The starting design was a nanobody (VHH) modelled against a glutaredoxin domain-containing protein from Mesangiospermae, the flowering plants. It lay across a helical face of the target, with CDR3 reaching to a neighbouring strand.

Target sequence: MAVQGGGGASDVLAAAYERVKWLAGSNAVVIFSMTGCCMCHVVKSLLFGLGVGPTIVELDQCEFGPEMRSVLHRLAGGRHHQAVPVVFVGGKFLGGIESVMACHINGTLIPLLKEAGALWL

Starting binder sequence: EVQLVESGGGLVQPGRSLTLSCAASGFTNRILAMTWYRQAPGKQRELVAFIADDLTSYADSVKGRFTISRDNAKNSIYLQMNSLRPEDTALYYCAAEEFDEGFSFSGLQYWGQGTQVTVSS

Structure prediction before any mutation:
């Protein structure tokens, strides 16, 4: 996948930051994921079951994946856990599995998906 | 009102050092990323150094000579420029991106006025 960078050719971290920003802003729903991640599969299954087709970014399969993981980890508050899954809806950082499930349980997830244009009905 | 104010530029001889400062004020939310850019006459603006939280990166042309750092108590970033060369002559800008409550990218990048660095004999 081609890099969408914002500055000098050699600043990989800045490029990764801009890539995360672009992916989050360009898609109604994006899931930053890693292949083989159980919690990522839970979030994908939840959204698919709701009728949503999210954009899935497999960080272990993309250019700047490790740097993008680092950026996402800091967005999640710098915890020591894996930074995935990380979900954006309508350009807004929703969070990882705990945040997504909380929004689902409290009834705010479907309105967010509709506002973002990810859910038609 | 959001402001970024650069300072510390000047005329220096090759091989000398200079410290640039960028003071940020008027931000109400977390500043995730801050960047030093430079632009020489007749050239495109280029990224010099990037800092996001504790992550740093540099353009290849300045690696090992320049160090970006952040003082959260003073809401400021610095660029320590060592072993200056004539090709480092440029107008240096700082830029910042605010990351708001709800963790959405604002889409707004704030810029300072720039501070001139001139390296010549």
């Amino acid at each position: 996948m081609a890099v969408q960078g914002g500055g000098g050719a050699s600043d990989v971290l800045a490029a990764a930051y801009e890539r995360v920003k672009w992916l989050a802003g360009s898609n109604a729903v994006v899931i930053f994921s890693m292949t083989g991640c159980c919690m990522c599969h839970v979030v994908k299954s939840l959204l698919f079951g709701l009728g949503v087709g999210p954009t899935i970014v497999e960080l272990d399969q993309c250019e700047f994946g490790p740097e993008m993981r680092s950026v996402l980890h800091r967005l999640a508050g710098g915890r020591h856990h894996q930074a995935v899954p990380v979900v954006f809806v309508g350009g807004k950082f929703l969070g990882g599995i705990e945040s997504v499930m909380a929004c689902h349980i409290n009834g705010t997830l479907i309105p967010l998906l509709k506002e973002a244009g990810a859910l038609w009905l | 009102e959001v402001q970024l104010v650069e300072s510390g530029g000047g005329l220096v001889q090759p091989g000398r050092s200079l410290t640039l400062s960028c003071a940020a004020s008027g931000f109400t939310n977390r500043i995730l990323a801050m960047t030093w850019y430079r632009q020489a006459p007749g050239k495109q603006r280029e990224l010099v150094a990037f800092i996001a939280d504790d992550l740093t990166s540099y353009a290849d042309s300045v690696k090992g000579r320049f160090t970006i750092s952040r003082d959260n108590a003073k809401n400021s970033i610095y660029l320590q420029m060592n072993s200056l060369r004539p090709e480092d002559t440029a107008l240096y800008y700082c830029a910042a991106e605010e990351f708001d409550e709800g963790f959405s990218f604002s889409g707004l990048q704030y810029w300072g006025q720039g501070t001139q660095v001139t390296v010549s004999s």

All structures and binding effects described here were computed, not measured. Residues are numbered sequentially along each chain, not by an antibody convention.

Target Y17 lay at the centre of the site, surrounded by binder L32, A33, F50, E97 and F105. Target R74 formed a second focus, met by binder R30 from CDR1 and D53, D54 and L55 from CDR2. Toward the edges, binder S57 and D60 hydrogen-bonded to target D11 and S10, respectively, and the CDR3 backbone paired with that of target F93.

The first variant was Y58H+F103G. In CDR2, Y58 had only grazed target S10 and D11, while F103 in CDR3 had packed against target F93 and shared a backbone hydrogen bond with it. The pair ranked far better than the start and became the current lead. H58 made a backbone hydrogen bond to target S10, and G103 kept the bond to F93 without a side chain. Binder R30 gained a bond to the backbone of target L75, while binder S104 lost its packing on target K92. Glycine may have let the loop settle more comfortably, but neither mutation was tested alone.

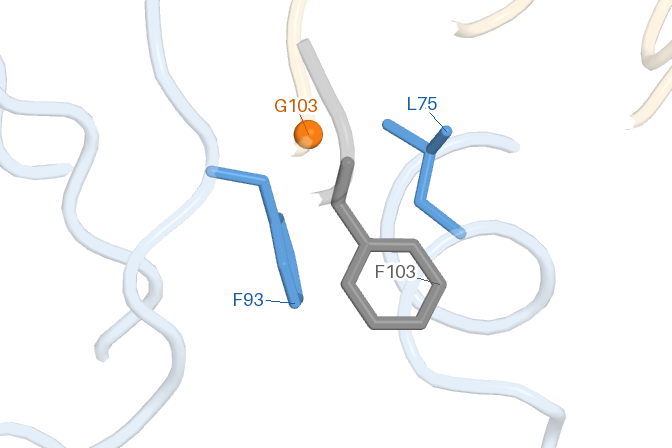
F103G beside target L75 and F93, with the old side chain in gray, the new residue in orange and target residues in blue. The close-ups each come from a single predicted structure, whose polar contacts are dashed; the text counts only contacts that most of the models share.

E97D shortened an acidic CDR3 residue that had hydrogen-bonded to target Y17 and formed a salt bridge with K21, close to the like-charged E18. The predicted effect was positive, and the mutation was carried forward. D97 kept both polar interactions and remained near E18, but packed against Y17 instead of K21. The shorter side chain probably held its carboxylate in place with less flexibility to lose on binding.

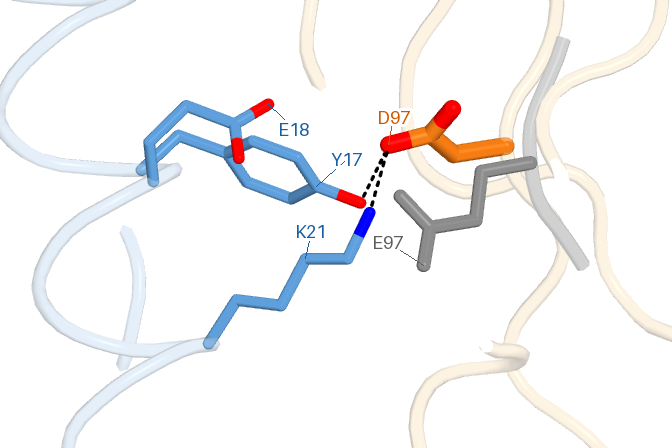
E97D with target Y17, E18 and K21.

S104T added a methyl group to a CDR3 serine that had hydrogen-bonded to the backbone of target G91. It was predicted to be neutral, so the lead kept serine. T104 only brushed target G91 and K92, which suggested that the lost bond had contributed little.

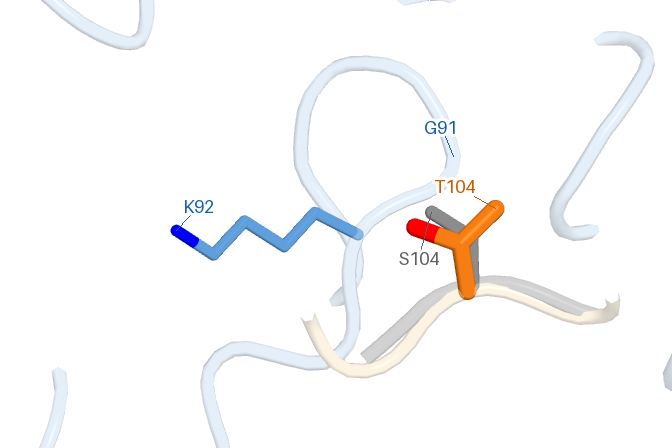
S104T next to target G91 and K92.

In CDR2, L55T replaced a leucine nestled among target L13, S70, V71 and R74. This variant ranked far worse than the current lead, and no reliable binding pose emerged. Threonine is shorter and more polar, and probably could not span the largely nonpolar surface that leucine had covered.

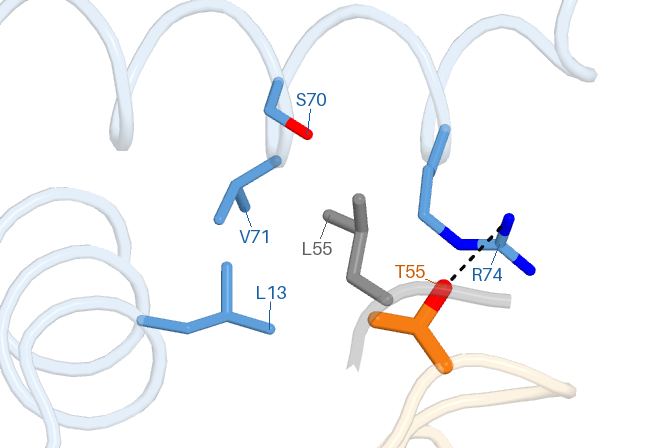
L55T among target L13, S70, V71 and R74.

D54Q removed the charge from the adjacent binder residue, which had formed a salt bridge with target R74. The predicted effect was negative. Q54 scarcely reached the arginine, and binder D53 took over the salt bridge. The neighbouring aspartate apparently could not make up fully for the missing charge.

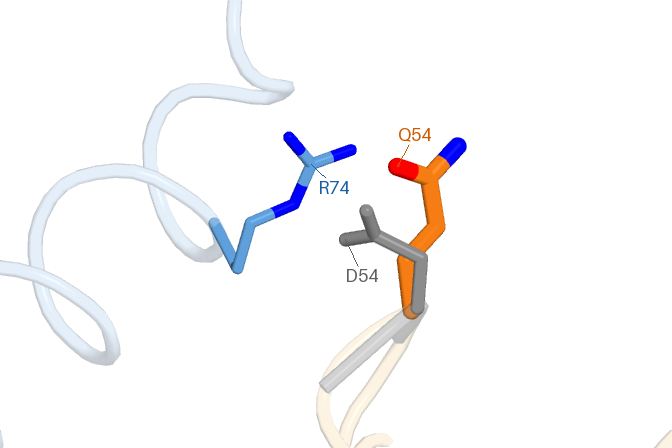
D54Q beside target R74.

S57Y put a large aromatic ring in place of a CDR2 serine that rested against target L13. It was predicted to be strongly deleterious, and the binder could no longer be placed with confidence. A likely explanation was that the space beside L13 was too tight for tyrosine.

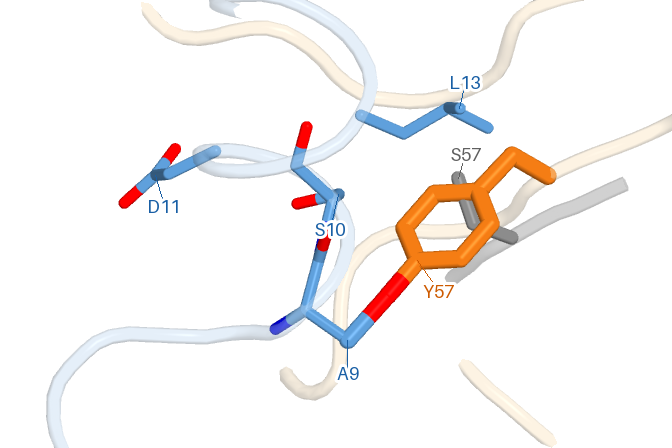
S57Y with target A9, S10, D11 and L13.

D97T exchanged the aspartate that bonded to target Y17 and K21 for an uncharged residue of similar size. The variant ranked far worse and had no dependable pose. Threonine would have relieved any repulsion from target E18, but could not form the salt bridge with K21. The carboxylate's favourable interactions therefore seemed to outweigh the cost of its acidic neighbour.

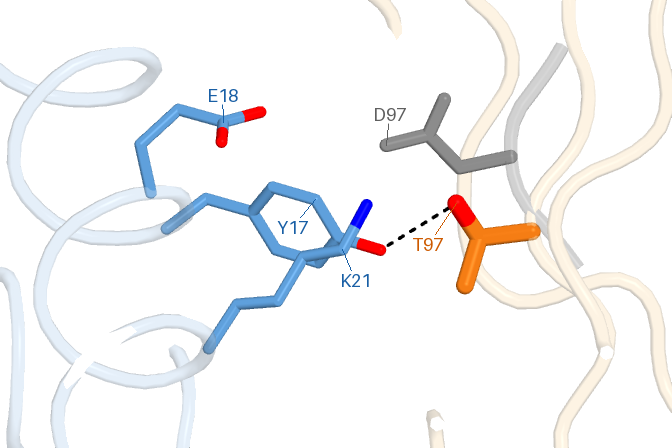
D97T with target Y17, E18 and K21.

S57Q+D97E lengthened both the serine lying against target L13 and the aspartate engaging target Y17 and K21. The predicted effect was strongly negative, with the binding arrangement left uncertain. D97E merely restored the glutamate of the previous lead, which had ranked lower but had held its pose. S57Q was the only difference from that design, so the comparison again pointed to limited room at binder position 57.

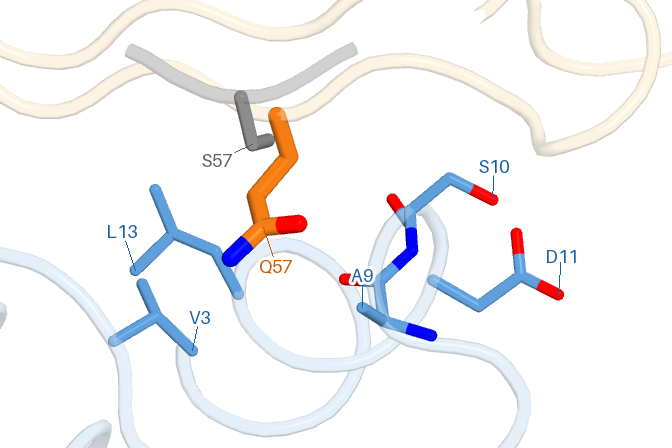
S57Q with target V3, A9, S10, D11 and L13.

F50V trimmed a CDR2 phenylalanine whose ring had covered target L13, A14 and Y17. It ranked far worse than the current lead, and no convincing complex was predicted. Valine is also hydrophobic, so the loss probably reflected size and shape: a small branched side chain cannot cover successive turns of a helix as a broad ring can.

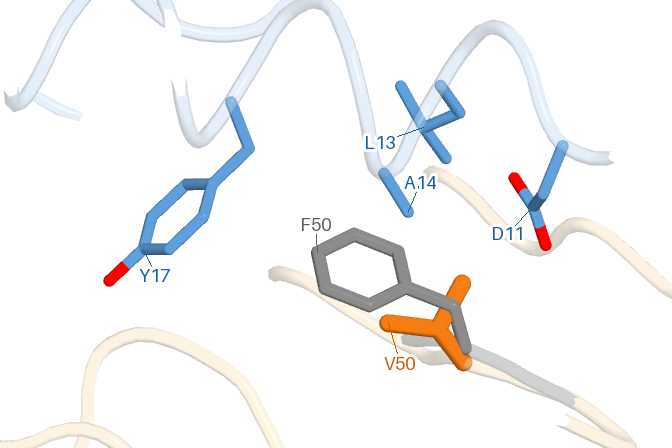
F50V laid onto the earlier design's pose, with target D11, L13, A14 and Y17.

R30G removed a CDR1 side chain that had hydrogen-bonded to the backbone of target R74. The mutation was predicted to be strongly deleterious. G30 made no lasting contact and the binder shifted. Binder L55 lost target V71, and binder F99 lost target L75 and F93, although binder S104 gained contacts with F93. The arginine may have acted as a tether that kept the other loops in register, and glycine may also have loosened CDR1.

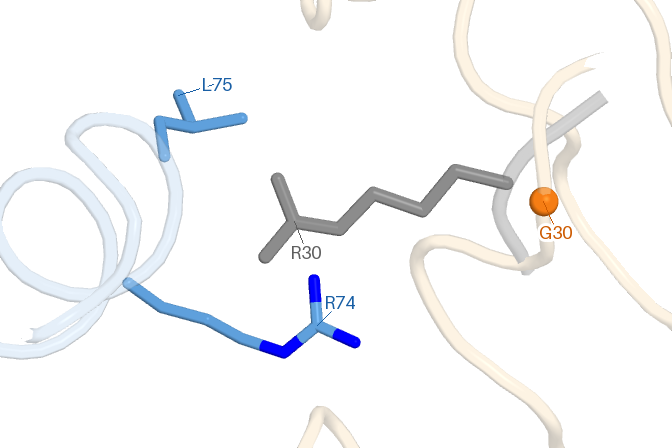
R30G beside target R74 and L75.

D53L+F105Y altered two loops. D53 in CDR2 had leaned on target R74, while F105 in CDR3 had sat among target Y17, V20, K21, A24, L75 and F88. The variant ranked far worse, with no trustworthy pose. The tyrosine hydroxyl may have fitted poorly in a mostly nonpolar pocket, or leucine may have removed a useful charge near R74. The two effects could not be separated.

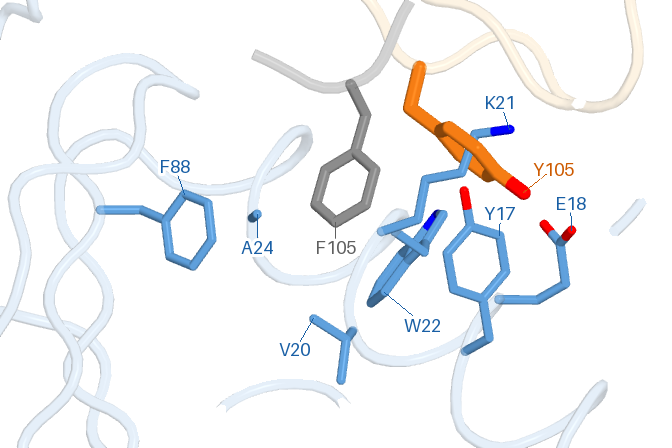
F105Y laid onto the earlier design's pose, with target Y17, E18, V20, K21, W22, A24 and F88.

L55S returned to the leucine that contacted target L13, S70, V71 and R74. Its predicted effect was strongly negative, and the binder again lacked a well-defined placement. As with threonine, a small hydroxyl-bearing residue probably left this hydrophobic patch uncovered.

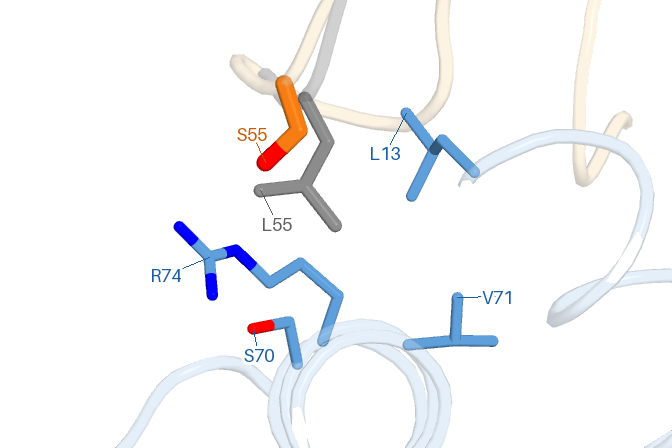
L55S laid onto the earlier design's pose, with target L13, S70, V71 and R74.

G103E+S106Q changed the CDR3 glycine that paired with the backbone of target F93 and a serine that lightly touched target K21. The variant ranked about the same and was not kept. E103 lost the backbone bond and only skimmed target G91 and K92, whereas Q106 packed against target K21 and G25. Among other adjustments, binder E101 met target F93, and binder F105 gained a backbone bond to target G91 but lost contact with A24. The loop appeared to have traded one set of contacts for another of similar value.

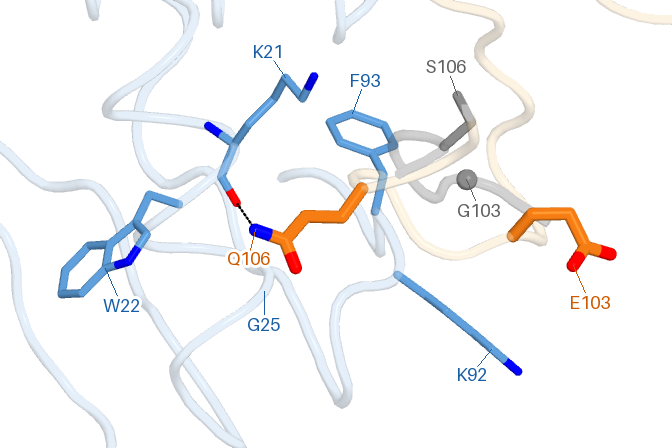
G103E+S106Q with target K21, W22, G25, K92 and F93.

L32F enlarged a CDR1 leucine that had packed against target Y17 and L75. It was predicted to be beneficial, and this variant became the current lead. F32 retained both contacts and also reached target V71 and R74. Binder R30 gained a bond to the backbone of target L75, while binder S104 and F105 lost contacts with target G91 and V20, respectively. The ring probably filled the space between the target's helices more completely.

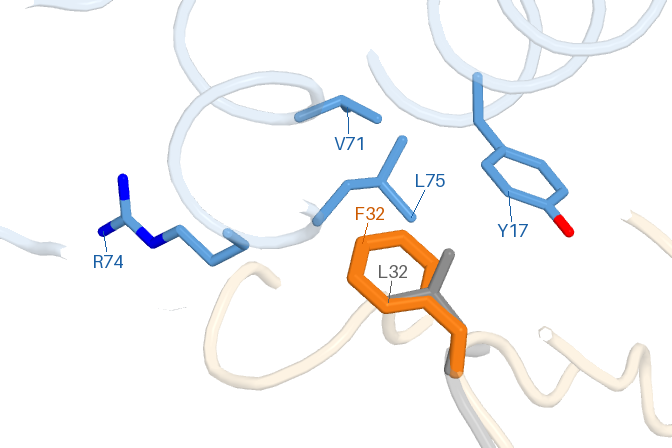
L32F among target Y17, V71, R74 and L75.

On this lead, L55Q+A59T replaced the leucine lying against target L13, S70, V71 and R74, together with a CDR2 alanine that had no regular target contact. The pair ranked worse. Q55 still packed against L13 and R74 and added a hydrogen bond to R74, but lost S70 and V71. T59 made only glancing contact with target S10 and D11. The result fitted a preference for nonpolar bulk at position 55, although a contribution from A59T could not be excluded.

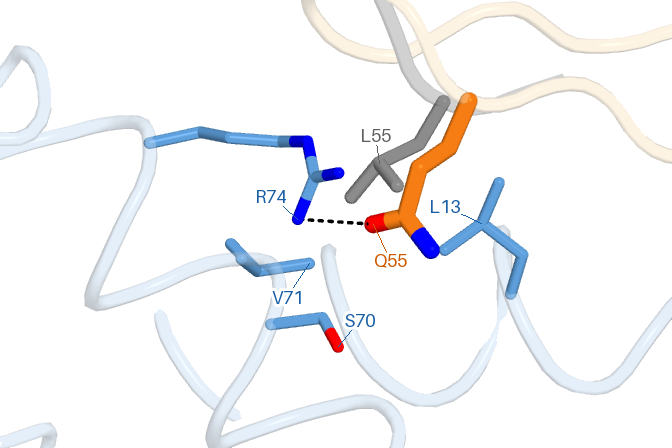
L55Q with target L13, S70, V71 and R74.

F99L reduced a CDR3 side chain that had touched target L75 and F93. The predicted effect was neutral, and the lead was unchanged. L99 kept only the L75 contact. Binder G103 lost its backbone bond to target F93, but binder S104 bonded to that backbone instead and packed against target K92, which may have compensated.

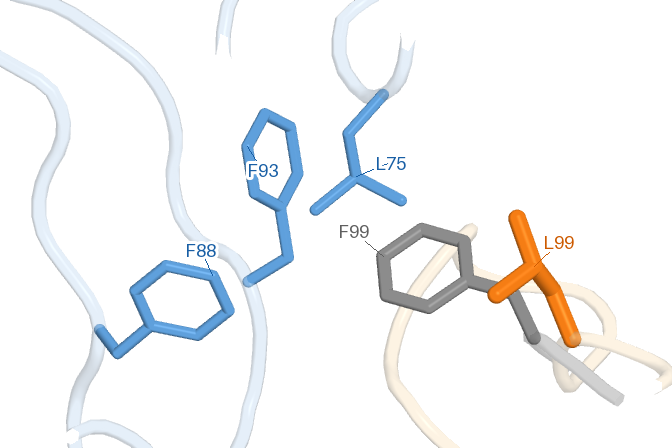
F99L near target L75, F88 and F93.

A33V+F99V enlarged the CDR1 alanine resting on target Y17 and shortened the phenylalanine contacting target L75 and F93. This variant ranked level with the current lead and was not carried forward. V33 still met Y17, V99 still met L75, and binder S104 again replaced G103 in bonding to the target F93 backbone. Taken with F99L, this suggested that position 99 did not need an aromatic ring, though the two valines could have had offsetting effects.

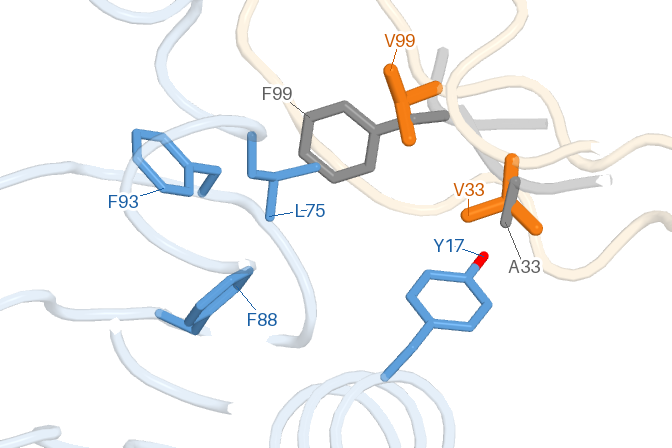
A33V+F99V with target Y17, L75, F88 and F93.

S57T added a methyl branch to the serine beside target L13. It was predicted to be deleterious. Yet T57 hydrogen-bonded to the backbone of target A9 and S10 and packed against S10 and L13, and binder D60 gained contact with target G7. These contacts did not explain the decline. Crowding remained plausible, since the larger glutamine and tyrosine had also fared poorly here.

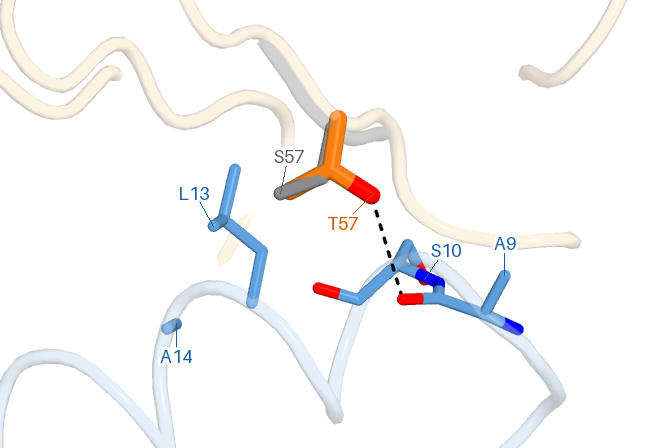
S57T with target A9, S10, L13 and A14.

The best design overall was Y58H+F103G+E97D+L32F. It ranked far better than the start, and its interface was predicted with confidence.

Final binder sequence: EVQLVESGGGLVQPGRSLTLSCAASGFTNRIFAMTWYRQAPGKQRELVAFIADDLTSHADSVKGRFTISRDNAKNSIYLQMNSLRPEDTALYYCAADEFDEGGSFSGLQYWGQGTQVTVSS

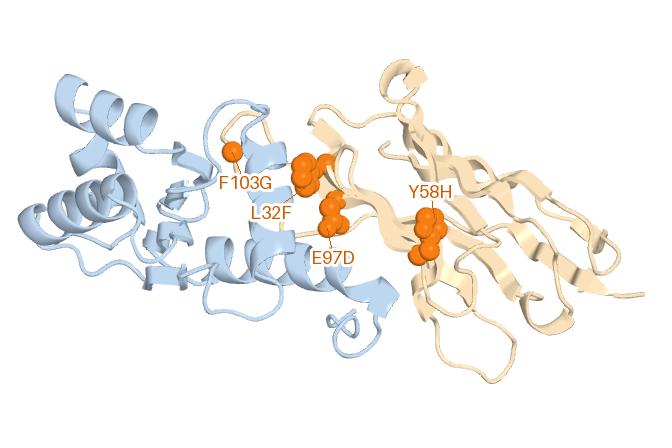
The whole final complex, with the target in pale blue, the binder in pale orange and the side chains that differ from the start as orange spheres.

Against this target, the predictions favoured a binder that covered the helical face with large hydrophobic side chains: F32 between target Y17 and L75, F50 over target L13, A14 and Y17, and L55 between target L13 and V71. Binder F105 occupied the pocket beside target F88, although it was never varied alone. Around this core, they favoured R30 bonding to the target backbone at R74 and L75, D54 pairing with target R74, and an acid at binder position 97, preferably aspartate, engaging target Y17 and K21. Binder H58 and G103 were favoured as a pair, and position 57 did best as a small serine.

The changes to avoid, by these predictions, were shrinking binder F50, making L55 small or polar, enlarging S57, and removing the charged side chains at positions 30, 54 and 97, along with the D53L+F105Y combination. Binder positions 33, 99, 103, 104 and 106 were more permissive in the combinations tried. Extra hydrogen bonds did not by themselves raise a design's rank, and side chains that matched the size and polarity of their sites appeared to matter more.